The target was a bacterial Nudix hydrolase domain-containing protein.

Target sequence: MYTYKYPRPALTVDCAVFCKLDSKLYVLLIQRANAPFQDSWAFPGGFVDMDEDIEVAAYRELKEETGFVGFGLKQFKTYGAVNRDPRGRTVSVVYTGTIVSNELPIVKGDDDAKQAKWIDLEKIPDLAFDHDQIMADILKQL

Starting antibody Fv, with heavy (HC) and light (LC) chains each numbered sequentially: VH: QVQLVQSGAEVKKPGASVKVSCKAFGYGSNKPRVHWVRQAPGQGLEWVGWINALLGLTNYAQKFQGRVTMTRDTSISTAYMELSRLRSDDTAVYYCARRNKINVRVFIWGQGTMVTVSS VL: DIQMTQSPSSVSASVGDRVTIACRASESINNFLNWYQQRPGKAPQLLIYAASNLQSGVPSRFSGSGSGTDFTLTINSLQPEDFATYYCQQHDDLKLTFGGGTKLEIK

Predicted complex (target, then binder):
């Protein structure tokens, strides 16, 4: 438990991981098990621990929620709109990476993610939070 | 508090085109997929297709391929469905629908736009 | 594509009756199934989401059950305002697919 003299935003990371396979682009998403946005799809991610570097949190959350051991993640952009997270004032640092593979890596959800799945970008569902905007921003720069 | 408001009723002749609009009020930018569904008089609900208003991606039911075009203008939070080479059996009420921002299992529907195709 | 089969296509019933409407998906849709009520000249109104959750403001005489491929809407003790058309709707595959509808008529 930490106490602060002044209010502070929570810090999260989100991982936008892509796989190129057979001229198609797939994105790794998780299906949320709990509110807010229960059953909605989202980038894997979560809160940064107090004793944890932000990049370490990105790799940890990716592995925990999907089983995918990523490499080459790069910080993309920070998203801090006041109302982006209905749980509270939350800032997210987005990491992104793309792999090229001859098969989709095996992934598996955890207790907080009902499923983890590589989703064909042309069949992408509506996403949780502001993740649709994040996706659009990343795709403009790929 | 999201509300979808559609354009008014239209009467068209066979062979013409119709463009129906669907404007979102009170809606954030986060749920970009707009579905279009139609209902002919005395008939059931039929999915026409969707547009992802942020990415510009579309998916049309096979029945409408080649005759439907979905577009958007994000500056005014409006999606459009245009149906060309109209036939009398295109007479229907056309609805737009979007997922609720928070409870994504719930859809918000527009009020419907009656399109009548008659000689 | 996922097909939704709804039965019966119509039912004739009296006020106070219990009515059951069935909806079957051609493949599993988990609980991504909604039930709508539609009165003539109106847009569909949500009754039940996620197969069994009652939408706010909907009377408790409505209930839904099922998961996977087989779903049921039940109306206990029909009221005059319940005579309408009912649709199931799936949303598991990025599309909206509807059952053919069940017209509930007064006997």
């Amino acid at each position: 438990m930490y106490t602060y003299k002044y209010p502070r935003p929570a810090l999260t990371v989100d991982c936008a991981v892509f796989c190129k396979l057979d001229s198609k682009l797939y994105v790794l998403l998780i299906q949320r098990a709990n509110a807010p946005f229960q059953d909605s799809w989202a980038f894997p991610g979560g809160f940064v621990d107090m004793d944890e570097d932000i990049e370490v949190a990105a790799y940890r959350e990716l592995k925990e929620e999907t089983g995918f051991v990523g490499f080459g993640l790069k910080q993309f952009k920070t998203y801090g709109a006041v109302n982006r997270d209905p749980r509270g004032r939350t800032v997210s640092v987005v990491y992104t990476g793309t792999i090229v593979s001859n098969e989709l890596p095996i992934v598996k959800g955890d207790d907080d993610a009902k499923q983890a799945k590589w989703i064909d970008l042309e069949k992408i569902p509506d996403l949780a939070f502001d993740h649709d905007q994040i996706m659009a921003d990343i795709l403009k720069q790929l | 508090q999201v509300q979808l408001v559609q354009s008014g009723a239209e009467v068209k002749k066979p062979g013409a085109s119709v463009k129906v609009s669907c404007k979102a009020f009170g809606y954030g930018s986060n749920k970009p997929r707009v579905h279009w569904v139609r209902q002919a008089p005395g008939q059931g609900l039929e999915w026409v297709g969707w547009i992802n208003a942020l990415l510009g991606l579309t998916n049309y039911a096979q029945k409408f391929q080649g005759r439907v075009t979905m577009t958007r203008d994000t500056s005014i939070s409006t999606a459009y469905m245009e149906l060309s080479r109209l036939r009398s059996d295109d007479t229907a009420v056309y609805y737009c629908a979007r997922r609720n921002k928070i409870n994504v299992r719930v859809f918000i529907w527009g009020q419907g736009t009656m399109v009548t195709v008659s000689s | 594509d996922i097909q939704m089969t709804q039965s019966p296509s119509s039912v004739s019933a009296s006020v106070g009756d219990r009515v059951t409407i069935a909806c079957r998906a051609s493949e599993s849709i988990n609980n991504f199934l909604n039930w709508y009520q539609q009165r003539p000249g109106k847009a569909p109104q949500l009754l039940i989401y996620a197969a069994s959750n009652l939408q706010s403001g909907v009377p408790s005489r409505f209930s839904g059950s099922g998961s996977g491929t087989d779903f049921t809407l039940t109306i206990n003790s029909l009221q005059p305002e319940d005579f309408a058309t009912y649709y199931c709707q799936q949303h598991d595959d990025l599309k909206l697919t509807f059952g053919g509808g069940t017209k509930l008529e007064i006997k």

All structures and outcomes described here were predicted by computation, and none was measured in an experiment.

The first trial, HC L55->M + LC F32->H, was disfavored by the calculation, and the starting design remained the incumbent. HC L55, in CDR-H2, had rested against A136 in a target helix, while LC F32, in CDR-L1, lay against target D39. The variant could not be placed reliably on the target, so its contacts were unknown, and neither the more flexible methionine nor the more polar histidine could be blamed alone.

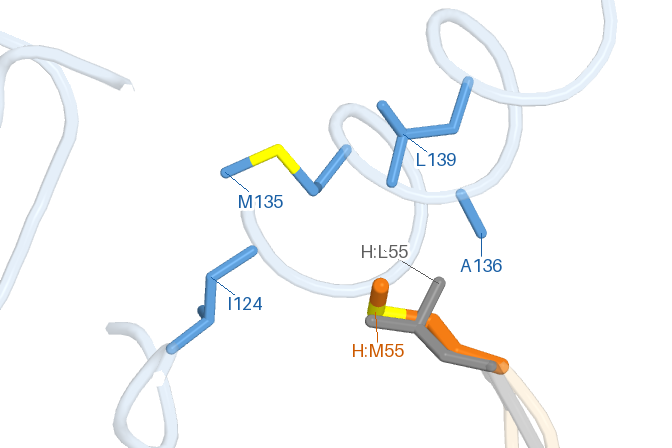
HC L55->M near target I124, M135, A136 and L139, with the old side chain in gray, the new one in orange and target residues in blue. Here and below, any dashes link polar atoms that lie close in one sampled model; the discussion ignores those that don't recur across predictions.

HC S29->V, in CDR-H1, was predicted to be helpful and was carried forward. Neither serine nor valine kept a consistent contact with the target, so the contacts did not explain the gain. A branched side chain may have steadied the loop that presents HC residues 31 to 33.

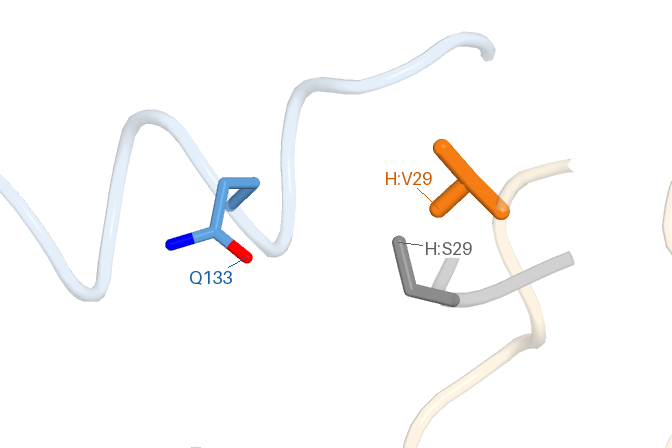
HC S29->V, shown with target Q133.

The third trial, HC L55->K + HC K101->M, was predicted to weaken binding greatly. HC L55 had leaned on target A136, whereas HC K101, in CDR-H3, only grazed target F37. No dependable pose emerged for the variant. A charge facing a nonpolar part of the helix was a plausible cause, although the two swaps were not separated.

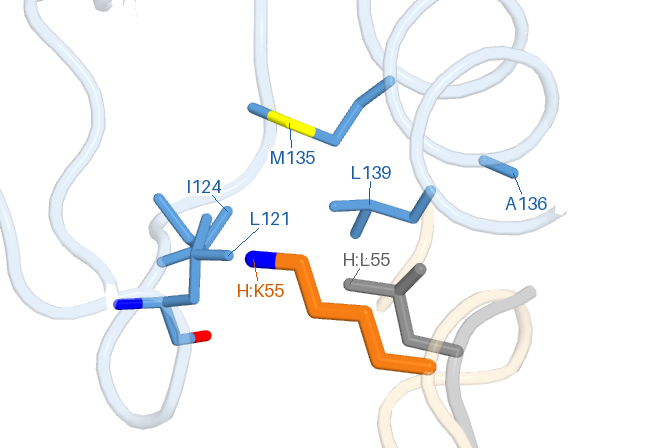
HC L55->K, overlaid on the earlier design's pose, with target L121, I124, M135, A136 and L139.

At the neighboring CDR-H2 position, HC L54->K was strongly disfavored by the calculation. The leucine had packed against target D132, and lysine might have been expected to pair with that acid, yet the modelled complex became uncertain. Since HC K31 already formed a salt bridge with target D132, another lysine may have crowded like charges together while sacrificing the leucine's fit.

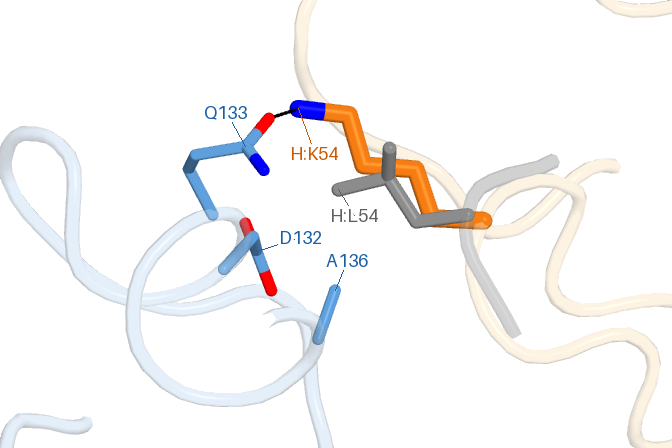
HC L54->K beside target D132, Q133 and A136.

In the fifth trial, LC F32->Y was predicted to be harmful. The incumbent's phenylalanine made only glancing contact with target D39. Tyrosine formed a hydrogen bond to target Q31, and HC P32 gained contact with target D126. These additions did not account for the decline, though a new hydrogen bond need not repay the cost of stripping water from a hydroxyl group.

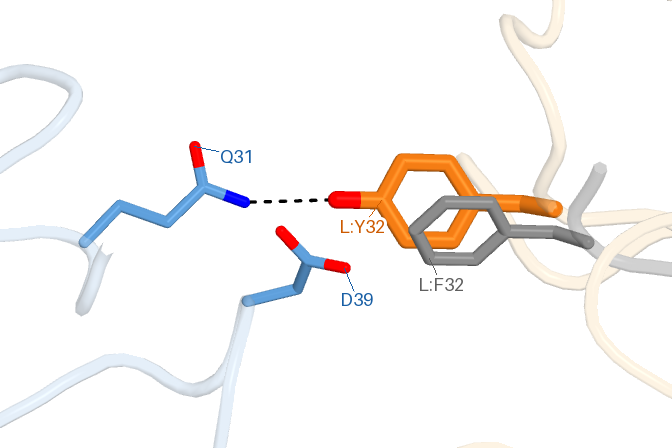
LC F32->Y with target Q31 and D39.

HC P32->H, in CDR-H1, was predicted to weaken binding sharply. The proline had sat against target D132, and with histidine no trustworthy arrangement of the complex was found. Proline is compact and restricts the backbone, so the larger residue may have disturbed both the local fit and the shape of the loop.

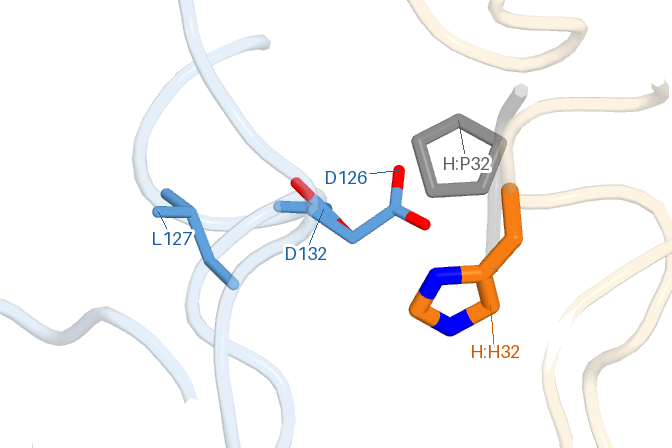
HC P32->H among target D126, L127 and D132.

The next CDR-H1 swap, HC R33->K, was predicted to be harmless but no better, leaving the incumbent in place. Arginine had hydrogen-bonded to the backbone of target I124 and engaged target D126 through both its own backbone and a salt bridge. Lysine kept the hydrogen bonds and, in place of the salt bridge, packed against target P125 and D126. This suggested that the ion pair was replaceable here.

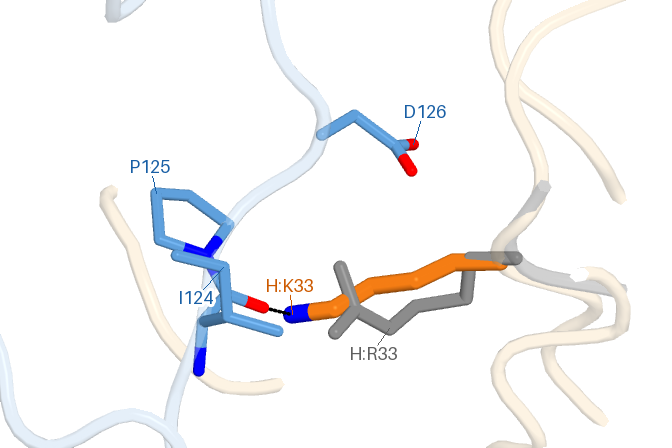
HC R33->K next to target I124, P125 and D126.

HC P32->M, the eighth trial, was disfavored by the calculation. Methionine lay against target D126 instead of D132, and nearby contacts rearranged. HC K31 lost its packing against target D126 and its hydrogen bonds to the backbone of target L127 and F129. HC K101 took over those hydrogen bonds and formed a salt bridge with target D132, apparently without making up the loss. Together with the histidine result, this suggested that proline helped to position CDR-H1.

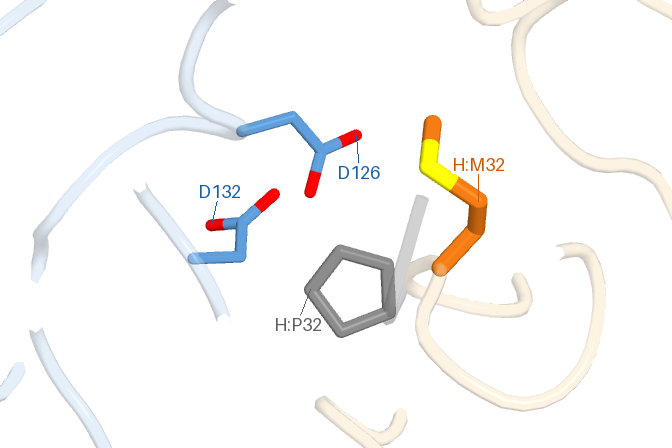
HC P32->M with target D126 and D132.

The pair HC P32->Q + HC V104->Q was predicted to be very harmful. It removed the proline that touched target D132 and a CDR-H3 valine that brushed target F37 and S40, and the variant's position on the target was unresolved. The result agreed with the other replacements of HC P32, but the longer, polar side chain at HC 104 could also have contributed.

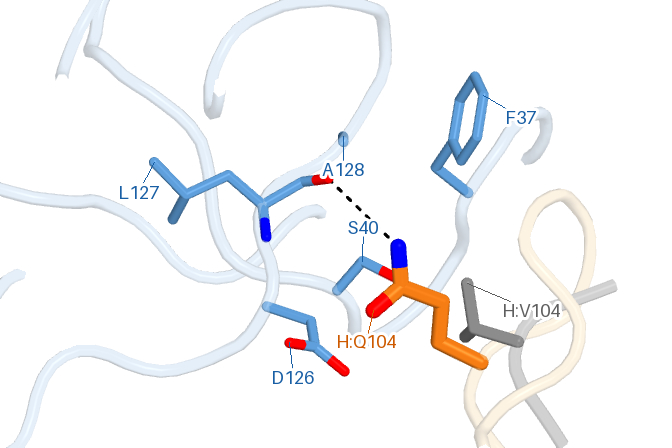
HC V104->Q, shown with target F37, S40, D126, L127 and A128.

In the tenth trial, HC R33->Q + HC W50->Y was strongly favored by the calculation and became the incumbent. Glutamine preserved the hydrogen bond to the backbone of target I124 and the one from its own backbone to target D126, against which it now packed without a salt bridge. In CDR-H2, HC W50 had only skimmed target E122, and tyrosine made no lasting contact. A neutral amide may have supplied the same hydrogen bonds at a lower cost of burial, but this trial alone could not divide the credit.

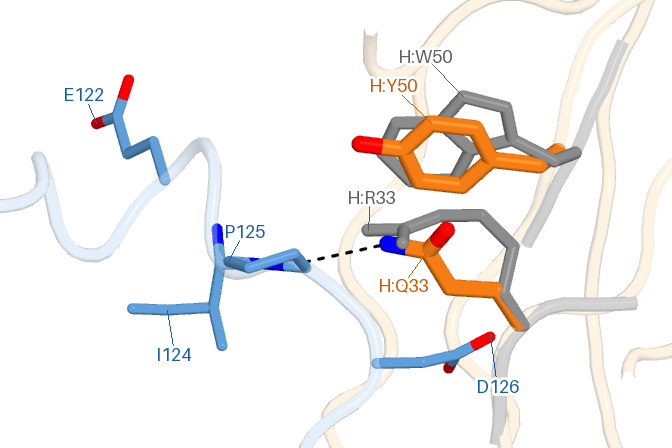
HC R33->Q + HC W50->Y with target E122, I124, P125 and D126.

The reversal HC Q33->R, with HC Y50 retained, was predicted to weaken binding substantially. Arginine kept the hydrogen bonds to target I124 and D126, but neither packed against that aspartate nor regained its salt bridge. Elsewhere, HC R105 lost its salt bridge with target D39. This isolated glutamine as important in the presence of HC Y50, while the tyrosine's own contribution remained unknown.

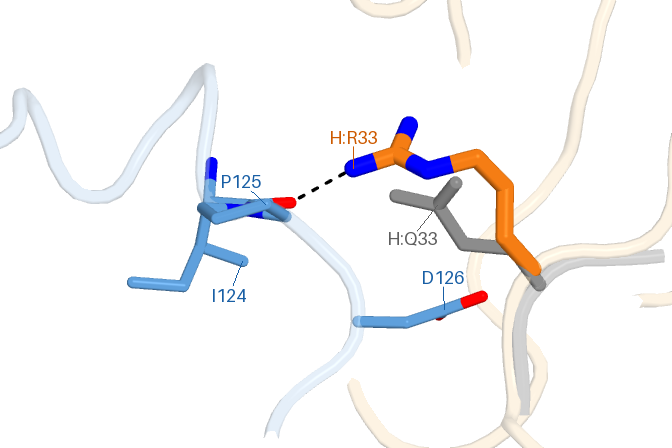
HC Q33->R beside target I124, P125 and D126.

HC R105->H, in CDR-H3, was predicted to strengthen binding and was kept. A salt bridge with target D39 gave way to a hydrogen bond and packing against the same residue. Alongside it, HC I102 settled against target F37, and HC V104 shifted from target F37 to D39. The shorter histidine may have let the loop seat more closely while still offering the acid a polar partner.

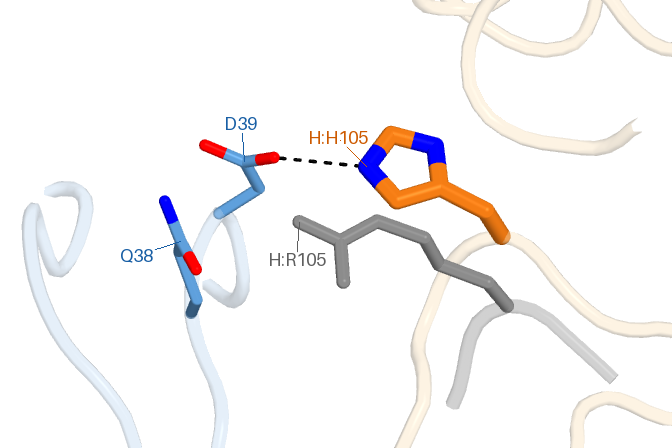
HC R105->H near target Q38 and D39.

The thirteenth trial, HC K31->E + HC I102->E, was disfavored by the calculation. HC K31 had touched target D126, hydrogen-bonded to the backbone of target L127 and F129, and paired with target D132, while HC I102 had covered target F37. Neither glutamate held a stable contact, and HC Q33 lost its backbone hydrogen bond to target D126. New contacts from HC L55 to target M135 and from HC K101 to target F37 and L127 did not compensate. Repulsion from the acidic surface and lost nonpolar packing were both plausible causes.

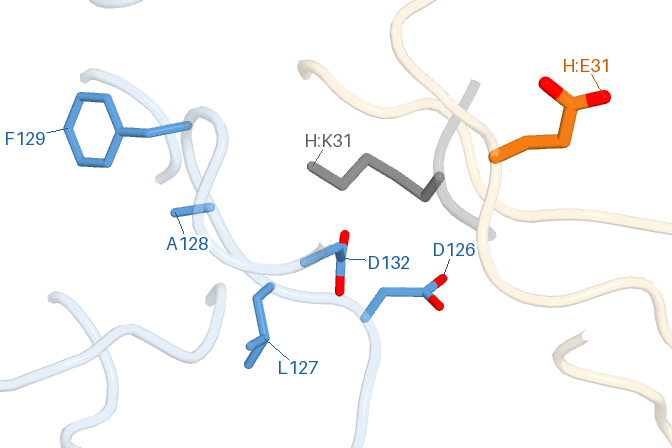
HC K31->E among target D126, L127, A128, F129 and D132.

HC R99->Y, in CDR-H3, was predicted to be harmful. Tyrosine still lay against target D126 but could not reproduce arginine's salt bridge, and added contact between HC P32 and that aspartate did not offset the change. Charge therefore seemed to matter at HC 99 in a way that it had not at HC 33.

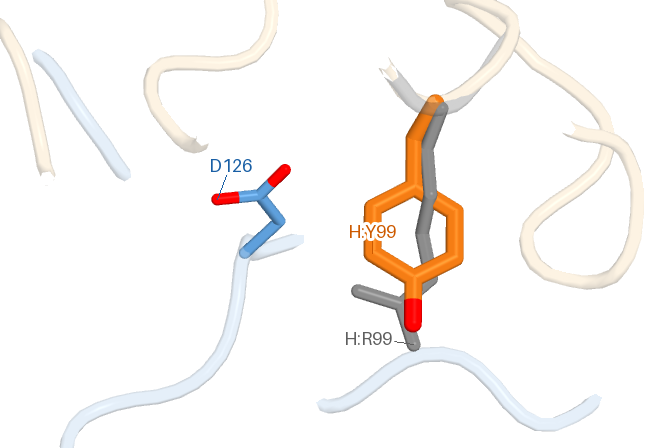
HC R99->Y with target D126.

HC H105->R + LC F32->Y was heavily disfavored by the calculation. Arginine exchanged histidine's hydrogen bond to target D39 for a salt bridge, tyrosine added hydrogen bonds to target Q31 and D39, and both still packed against that aspartate. However, HC I102 left target F37, and HC V104 moved back from target D39 to F37. Each incoming residue had also been the poorer option when compared singly, and the extra polar contacts appeared to be worth less than the lost CDR-H3 packing.

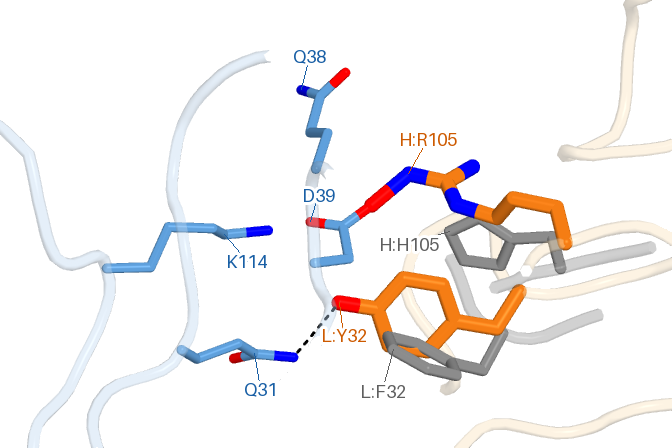
HC H105->R + LC F32->Y with target Q31, Q38, D39 and K114.

The best design overall was that of the twelfth trial, carrying HC S29->V + HC R33->Q + HC W50->Y + HC R105->H, and the calculation favored it over the start by a wide margin.

Final sequence: VH: QVQLVQSGAEVKKPGASVKVSCKAFGYGVNKPQVHWVRQAPGQGLEWVGYINALLGLTNYAQKFQGRVTMTRDTSISTAYMELSRLRSDDTAVYYCARRNKINVHVFIWGQGTMVTVSS VL: DIQMTQSPSSVSASVGDRVTIACRASESINNFLNWYQQRPGKAPQLLIYAASNLQSGVPSRFSGSGSGTDFTLTINSLQPEDFATYYCQQHDDLKLTFGGGTKLEIK

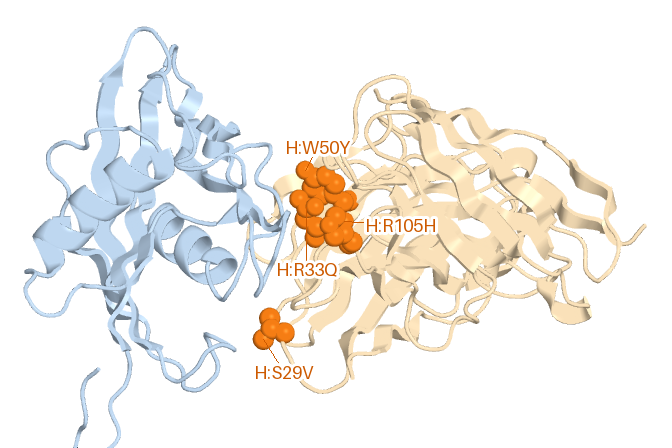
The whole final complex, with the target in pale blue, the binder in pale orange and the side chains that differ from the start as orange spheres.

Taken together, the predictions favored a binder that gripped the target loop from I124 to F129 and the adjacent D132. They preferred positive charge at HC 99, facing target D126, and probably at HC 31, facing target D132, with proline at HC 32 and a neutral glutamine at HC 33, the latter tested only alongside HC Y50. Leucines at HC 54 and 55 suited the target helix, with HC L55 reaching target I124, A136 and L139. Around target F37 to S40, the preferred arrangement was histidine at HC 105, nonpolar HC I102 and V104, and phenylalanine at LC 32. Valine at HC 29 helped without a steady contact, while HC L57 on target E122 and LC L94 on target K123 and P125 were never varied. The predictions argued against lysine in place of HC L54 or probably HC L55, against glutamates at HC 31 and 102 together, against replacing HC P32, and against adding salt bridges or hydrogen bonds at the expense of close packing.